Biochemist: The target is a response regulator receiver protein from Asticcacaulis: MTPPELHILIVDDNRGDAVLLTRALRSVLSEAVIETSPSGEQALQRLLGEGEYSGRPVPVLVLLDCRLPRLSGFQVLEKIRTDLALKEVRILLMSGLVTPEHVAEGERCGSDGHIEKPDSPHAFDDLAQALHGFTMDASGRGGPFRFPDGLLNRL

The starting design is an 86-residue minibinder: NERAEEIIRLIDNDKDLTEEEAERILNDVSFDIIERLEELEKGGGEEDEEEEEEIEEAIEFYMRIHYEVRKKIKRKLRRRLRRRRQ

Computed backbone of the complex, before any changes:
């Protein structure tokens, strides 16, 4: 039996970032289903299996922008972490500039780490390769993975 | 390219650029890029290797504009953060 398809959810209202990250992830995770949500509300509907999202596989990884319209990424993260069905989902927060305050708030809300949005093609490629290893580890399809220094921000 | 350069100049002149303003600006740039990418993808079905390369080069060009704007915004926000900590 082939393994189930891996699902990765990108939550970002910036369509350019979402497109660029999707293209980069597909280059290293060609078999994964990459989904995008442009708002926290839609992301929650998708993750909680509401309405049209009923029956969809739970993503192994969520890349969650801190800045979203109406609901911040931190608020979305808090909601996700109150749902036991989602406790194993790996959630990485994203922001254009990572500050110590962002990292602390993300850890308080239950993130698995915080990444700075790439600002060059090389940075996108480096991040995509790290996310491949992280995803394989999270899904049990690869060995233990450790982000290269500087790519993941944690306390 | 002309719009991206104008945006970069506006960012350079804003001494107190906020994260909120920065994201709004990136959304504006992304809208143009996404429209162009969608237009190029709808013209798909190309079998000519040279035409396919031109489409990819156009996509890469719009992606680079996005990167340059984000890089400038990031640099400006870092300067603002340093001033506030001092």
């Amino acid at each position: 039996m082939t393994p189930p398809e891996l699902h990765i959810l990108i939550v970002d209202d910036n369509r350019g970032d979402a497109v660029l990250l999707t293209r980069a992830l597909r280059s290293v995770l060609s078999e994964a289903v990459i989904e995008t949500s442009p708002s926290g509300e839609q992301a929650l509907q998708r993750l909680l299996g509401e309405g049209e999202y009923s029956g969809r596989p739970v993503p192994v990884l969520v890349l969650l922008d801190c800045r979203l319209p109406r609901l911040s990424g931190f608020q979305v993260l808090e909601k996700i972490r109150t749902d036991l069905a989602l406790k194993e989902v790996r959630i990485l927060l994203m922001s254009g500039l990572v500050t110590p305050e962002h990292v602390a708030e993300g850890e308080r809300c239950g993130s698995d780490g915080h990444i700075e949005k790439p600002d060059s093609p090389h940075a996108f490629d480096d991040l995509a390769q790290a996310l491949h290893g992280f995803t394989m580890d999270a899904s049990g399809r690869g060995g233990p993975f450790r982000f290269p220094d500087g790519l993941l921000n944690r306390l | 390219n002309e719009r991206a350069e104008e945006i970069i100049r506006l960012i350079d002149n804003d001494k107190d650029l906020t994260e909120e303003e920065a994201e709004r600006i990136l959304n504006d740039v992304s809208f143009d890029i996404i429209e162009r990418l969608e237009e190029l993808e709808k013209g798909g079905g190309e079998e000519d290797e040279e035409e396919e390369e031109e489409i990819e080069e156009a996509i890469e060009f719009y992606m680079r504009i996005h990167y340059e704007v984000r890089k400038k915004i990031k640099r400006k926000l870092r300067r603002r953060l340093r001033r506030r900590r001092q």

Where do they meet?

Structural biologist: Every structure and outcome here is computed, with nothing measured in an assay. The binder's second helix lies by target N14, R15, G16, V19 and R67. Its third covers target L20, P121 and F124, and forms salt bridges with target D17, R23, E116 and D119.

Biochemist: The first round changes the binder by E20D+R85W. What happens?

Structural biologist: The pair is predicted to be neutral, so the start remains the incumbent, the design to beat. On the second helix, D20 forms a salt bridge with target R67, which E20 only grazes, but binder E23 loses touch with that arginine. On the third, W85 gives up R85's faint contact with target P100 and E101.

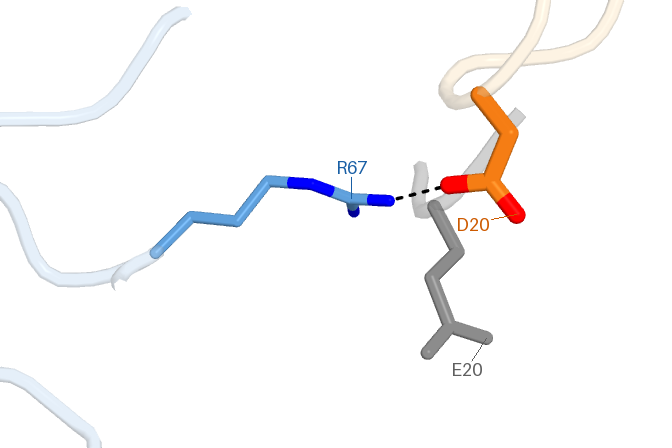
E20D beside target R67, with the old side chain gray, the new one orange and target residues blue. Dashes in these pictures mark polar contacts in a single prediction; the text follows the consensus of the predictions, so the two can differ.

Biochemist: What about E19P+F31T+I34L, all on the second helix?

Structural biologist: That design is predicted to bind more tightly and becomes the incumbent. L34 rests against target R15 and V19 as isoleucine does, T31 brushes R15 where phenylalanine has no lasting contact, and P19 forfeits a salt bridge to target R67. Leucine suits helices better than isoleucine, but the contacts don't explain the gain.

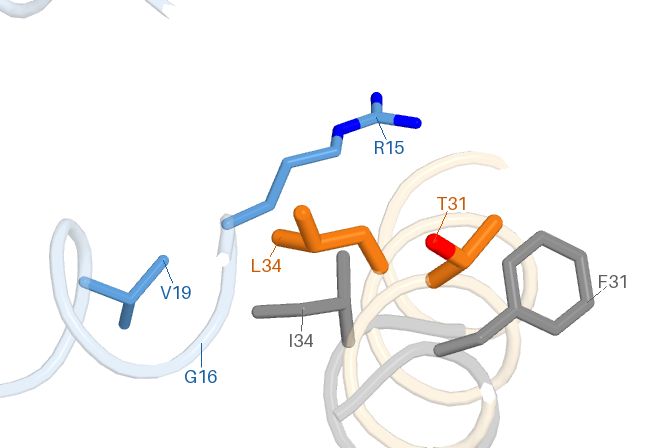
I34L and F31T with target R15, G16 and V19.

Biochemist: And L26K+S30K on that helix?

Structural biologist: It is a far poorer predicted binder, with no reliable placement on the target. In the incumbent, L26 skims target N14, and S30 lies near N14, R15 and G16. Long, positive lysines may be crowded there or repelled by R15.

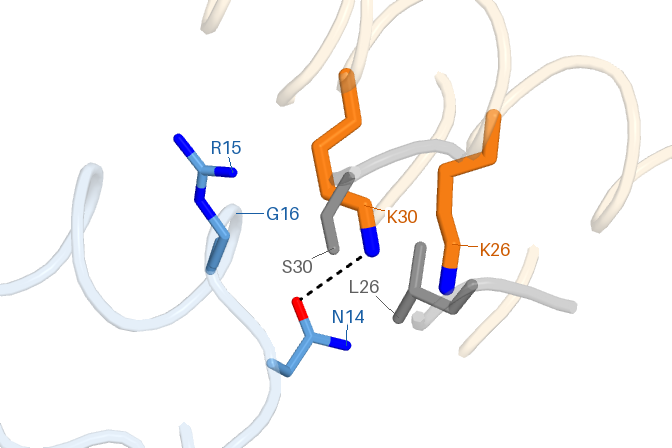
S30K and L26K with target N14, R15 and G16.

Biochemist: On the third helix, how does Y62T+Y67L fare?

Structural biologist: The modelled interface improves, and both swaps are kept. L67 retains tyrosine's contacts with target D119, S120, P121 and F124 and adds L20, so leucine plausibly fits this largely greasy patch well. T62 abandons the ring's contact with target G16 and L20, while binder R78 regains a salt bridge to target E116. Neither swap can take sole credit.

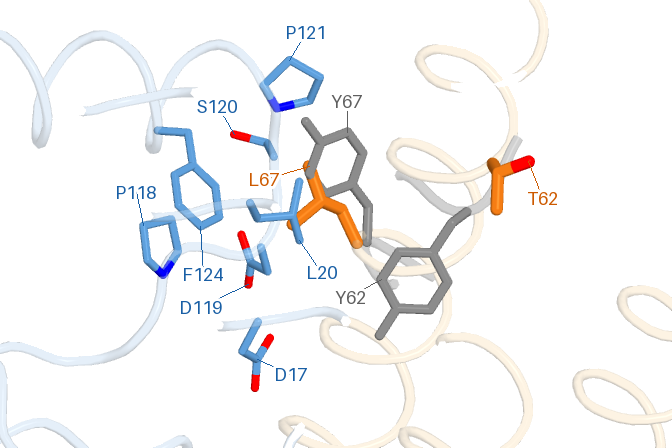
Y67L and Y62T with target D17, L20, P118, D119, S120, P121 and F124.

Biochemist: What does S30L+L34Y do?

Structural biologist: It is expected to hurt badly. S30 hydrogen-bonds to target N14 and the backbone of G16, which leucine cannot do. Y34 meets target V19 instead of R15. Both side chains grow, and they may hold the second helix away from the target.

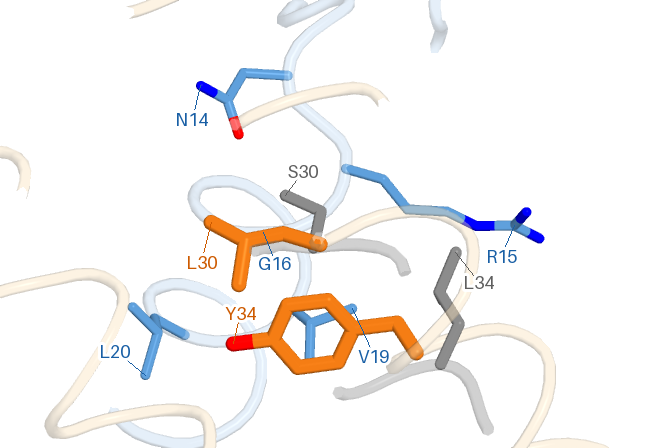
L34Y and S30L with target N14, R15, G16, V19 and L20.

Biochemist: Next comes E20S+I33Y+R70Q.

Structural biologist: The modelled interface deteriorates sharply. On the third helix, R70 pairs with target D17 and leans on K117 and D119, whereas uncharged Q70 only grazes them. I suspect that salt bridge outweighs any repulsion from K117. However, S20 also loses a light touch on target R67, Y33 adds bulk by target G16, and binder E56 loses its bridge to target R23.

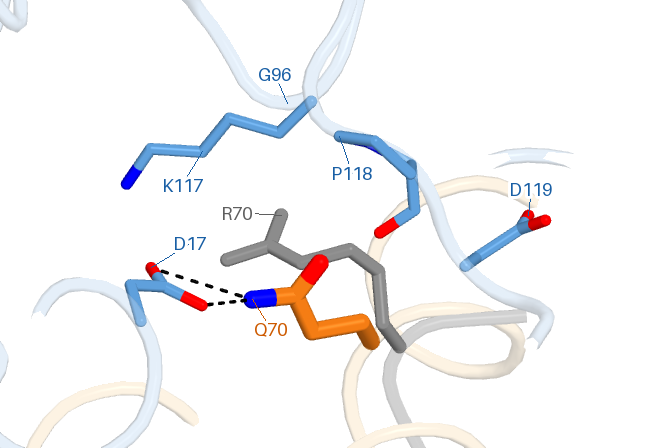
R70Q with target D17, G96, K117, P118 and D119.

Biochemist: How about S30G+K71R?

Structural biologist: Predicted binding is about the same, and the incumbent stays. G30 loses serine's hydrogen bonds to target N14 and G16, while R71, on the third helix, lies against target D119 as lysine does. Unless R71 masks a loss, small size may matter more than hydrogen bonding at position 30.

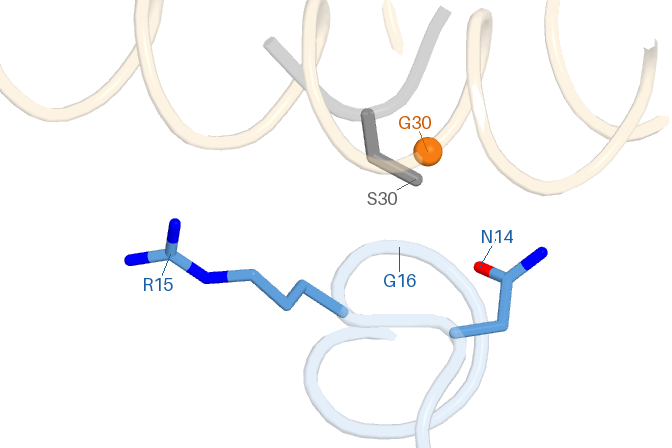
S30G with target N14, R15 and G16.

Biochemist: And N27T+L81F, one swap on each interface helix?

Structural biologist: That variant is predicted to bind more weakly. T27 keeps asparagine's hydrogen bond to target N14 and nestles against it, and F81 extends leucine's contact with target L97 to T99. Added contact doesn't account for the setback, though threonine's lower helix propensity might contribute.

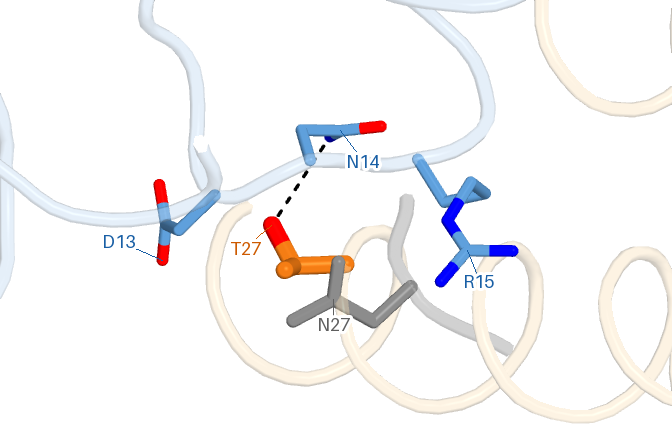
N27T with target D13, N14 and R15.

Biochemist: What follows from I59E+T62F on the third helix?

Structural biologist: The pair is predicted to be beneficial and is carried forward. E59 forms a salt bridge with target R23, which isoleucine hardly reaches, as binder E56 loses its own. F62 covers target G16 and L20, where threonine makes no lasting contact. Glycine leaves room for a flat ring, and leucine offers a nonpolar partner. Still, the earlier gain comes with a ring removed here, so the credit is uncertain.

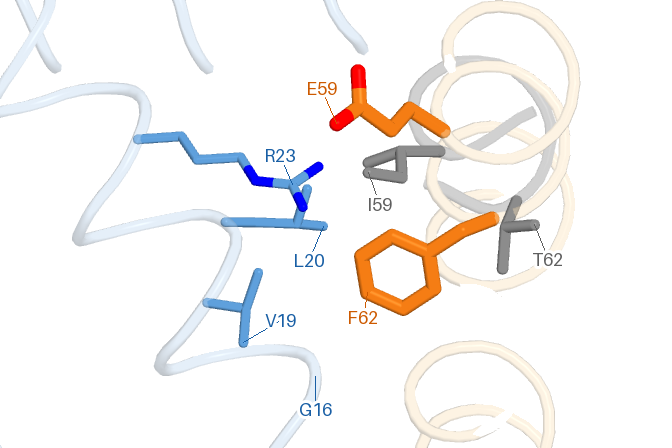
T62F and I59E with target G16, V19, L20 and R23.

Biochemist: Further along that helix, what of K74R+R85A?

Structural biologist: The prediction hardly moves, so neither is kept. R74 preserves lysine's salt bridges to target E116 and D119 and adds hydrogen bonds to the backbone of G96 and K117. A85 loses a glancing contact with target P100. Either positive side chain seems to serve at 74.

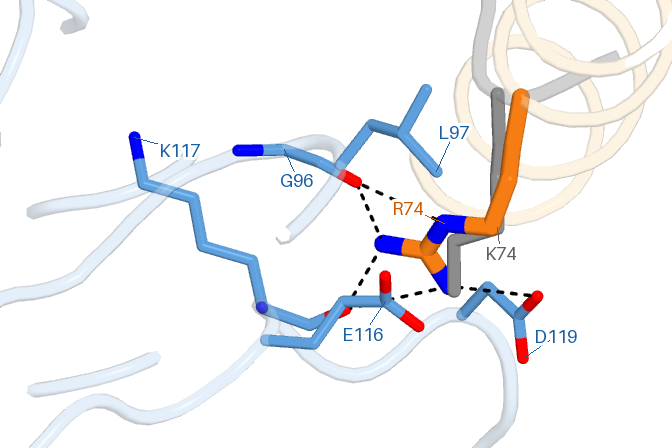
K74R with target G96, L97, E116, K117 and D119.

Biochemist: Now E20D+L26F.

Structural biologist: This design is predicted to bind much more weakly. D20 keeps the salt bridge to target R67 but lies less snugly against it, and F26, like leucine, only skims target N14. Binder N27 trades a hydrogen bond with target R15's backbone for one with N14. These shifts hardly explain the size of the drop. E20D appears in a neutral round, so I suspect L26F, although the background differs.

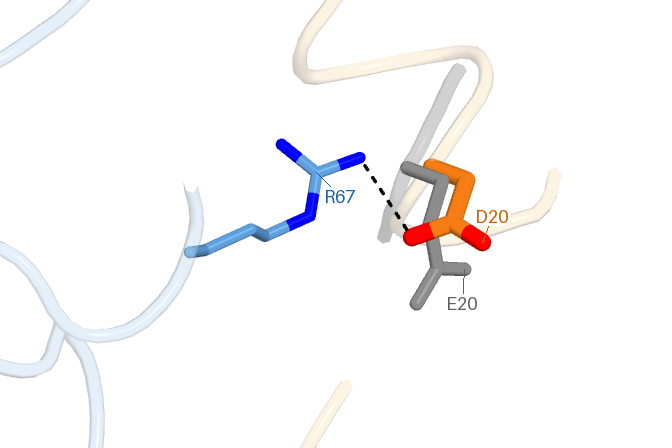
E20D with target R67.

Biochemist: What about V69I+K71R on the third helix?

Structural biologist: It is a better predicted binder and takes over as incumbent. R71 keeps lysine's contact with target D119 and adds a hydrogen bond to its backbone, while binder F62 now reaches target V19. Neither valine nor isoleucine at 69 engages the target, so any effect there is presumably indirect. K71R also appears in a neutral round, so its benefit may depend on context.

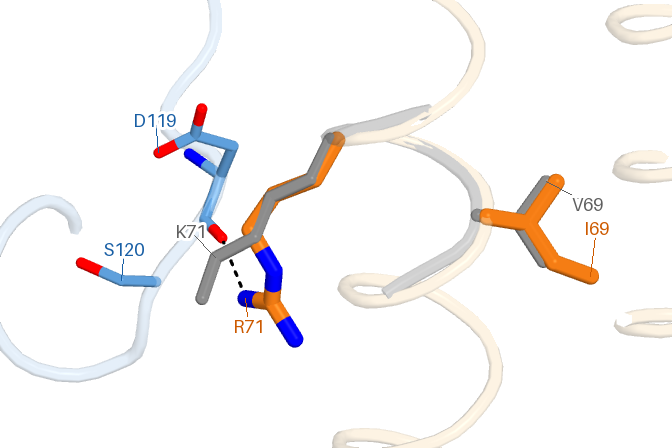
K71R and V69I with target D119 and S120.

Biochemist: How does E2R+E20D+E23N compare?

Structural biologist: It is predicted to be deleterious. N23 moves against target R67, giving up E23's hydrogen bond to target N14. That bond may be worth more than relieving E23's repulsion from target D17. But E20D could contribute despite keeping its bridge to R67, as could E2R, on the first helix and away from the interface.

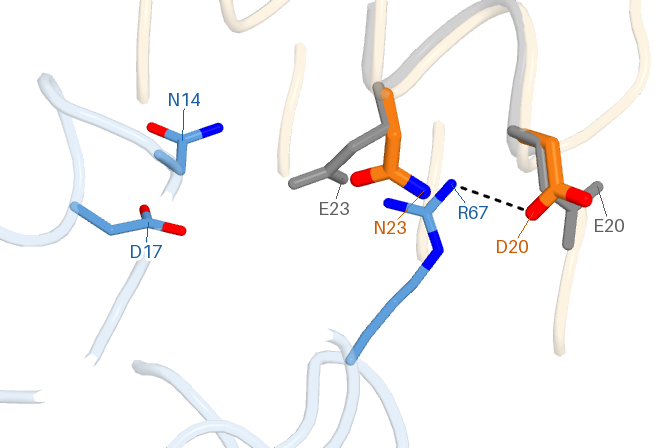
E23N and E20D with target N14, D17 and R67.

Biochemist: And E35D+R78L+R84A?

Structural biologist: The modelled interface is no better or worse. On the second helix, D35 bridges to target R15, which glutamate only brushes, but binder N27 loses its hydrogen bond to that residue's backbone. On the third, L78 lies against target L97 as arginine does, suggesting that charge is optional there. Position 84 stays clear of the target.

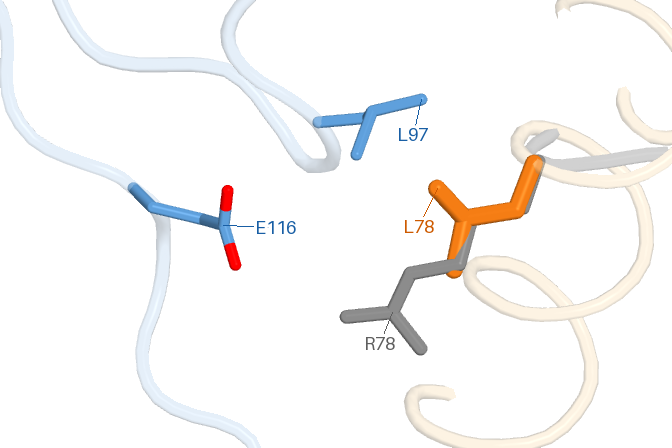
R78L with target L97 and E116.

Biochemist: What does N1S+E35D give?

Structural biologist: It is predicted to be neutral, leaving the incumbent in place. Neither residue at the binder's N-terminus engages the target. D35 again gains the bridge to target R15 while binder N27 loses its backbone bond, and the two may cancel.

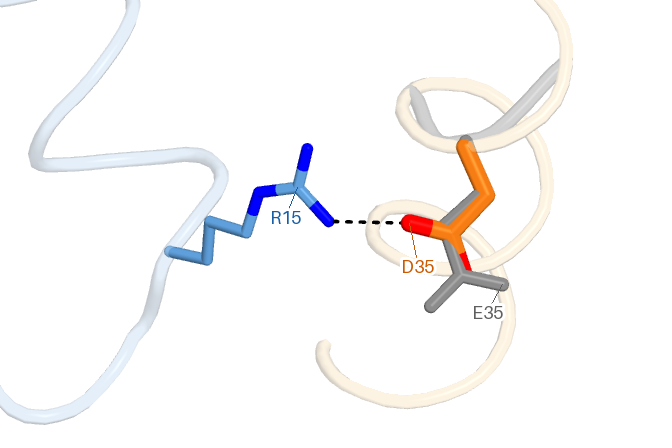
E35D with target R15.

Biochemist: Which design is best overall?

Structural biologist: The one from round twelve, carrying E19P+F31T+I34L+I59E+Y62F+Y67L+V69I+K71R relative to the start. It is a far better predicted binder, with a confidently modelled interface: NERAEEIIRLIDNDKDLTPEEAERILNDVSTDILERLEELEKGGGEEDEEEEEEIEEAEEFFMRIHLEIRRKIKRKLRRRLRRRRQ

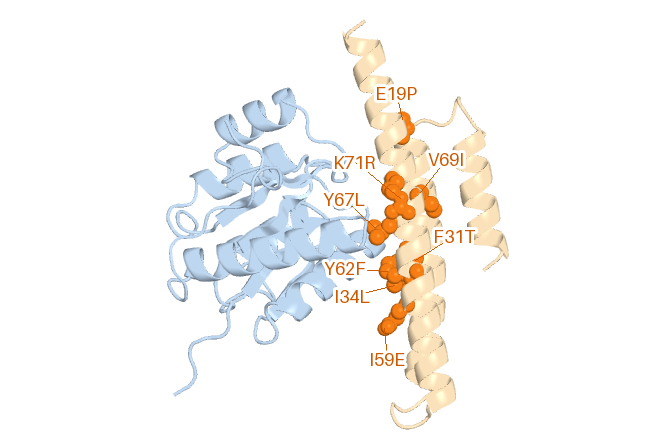
The final complex, with the target pale blue, the binder pale orange and side chains that differ from the start as orange spheres.

Biochemist: So what does this target want from a binder?

Structural biologist: The predictions favor a nonpolar center: binder L34, F62, M63 and L67 over target V19, L20, P121 and F124, with L77, R78 and L81 extending contact along target G96, L97 and T99. Around it they favor complementary charge, with binder R70 at target D17, lysine or arginine at 74 facing target E116 and D119, and binder E20 and E38 at target R67 and R15. Hydrogen bonds run from binder E23, N27, H66 and R71 to target N14, R15, D17 and D119, respectively.

Most swaps come in groups, so the warnings are inferences. The predictions favor keeping leucine at 26, a small residue at 30 and the positive charge at 70, and avoiding extra bulk near target N14, R15 and G16. An added salt bridge or hydrogen bond is not by itself a sign of tighter predicted binding.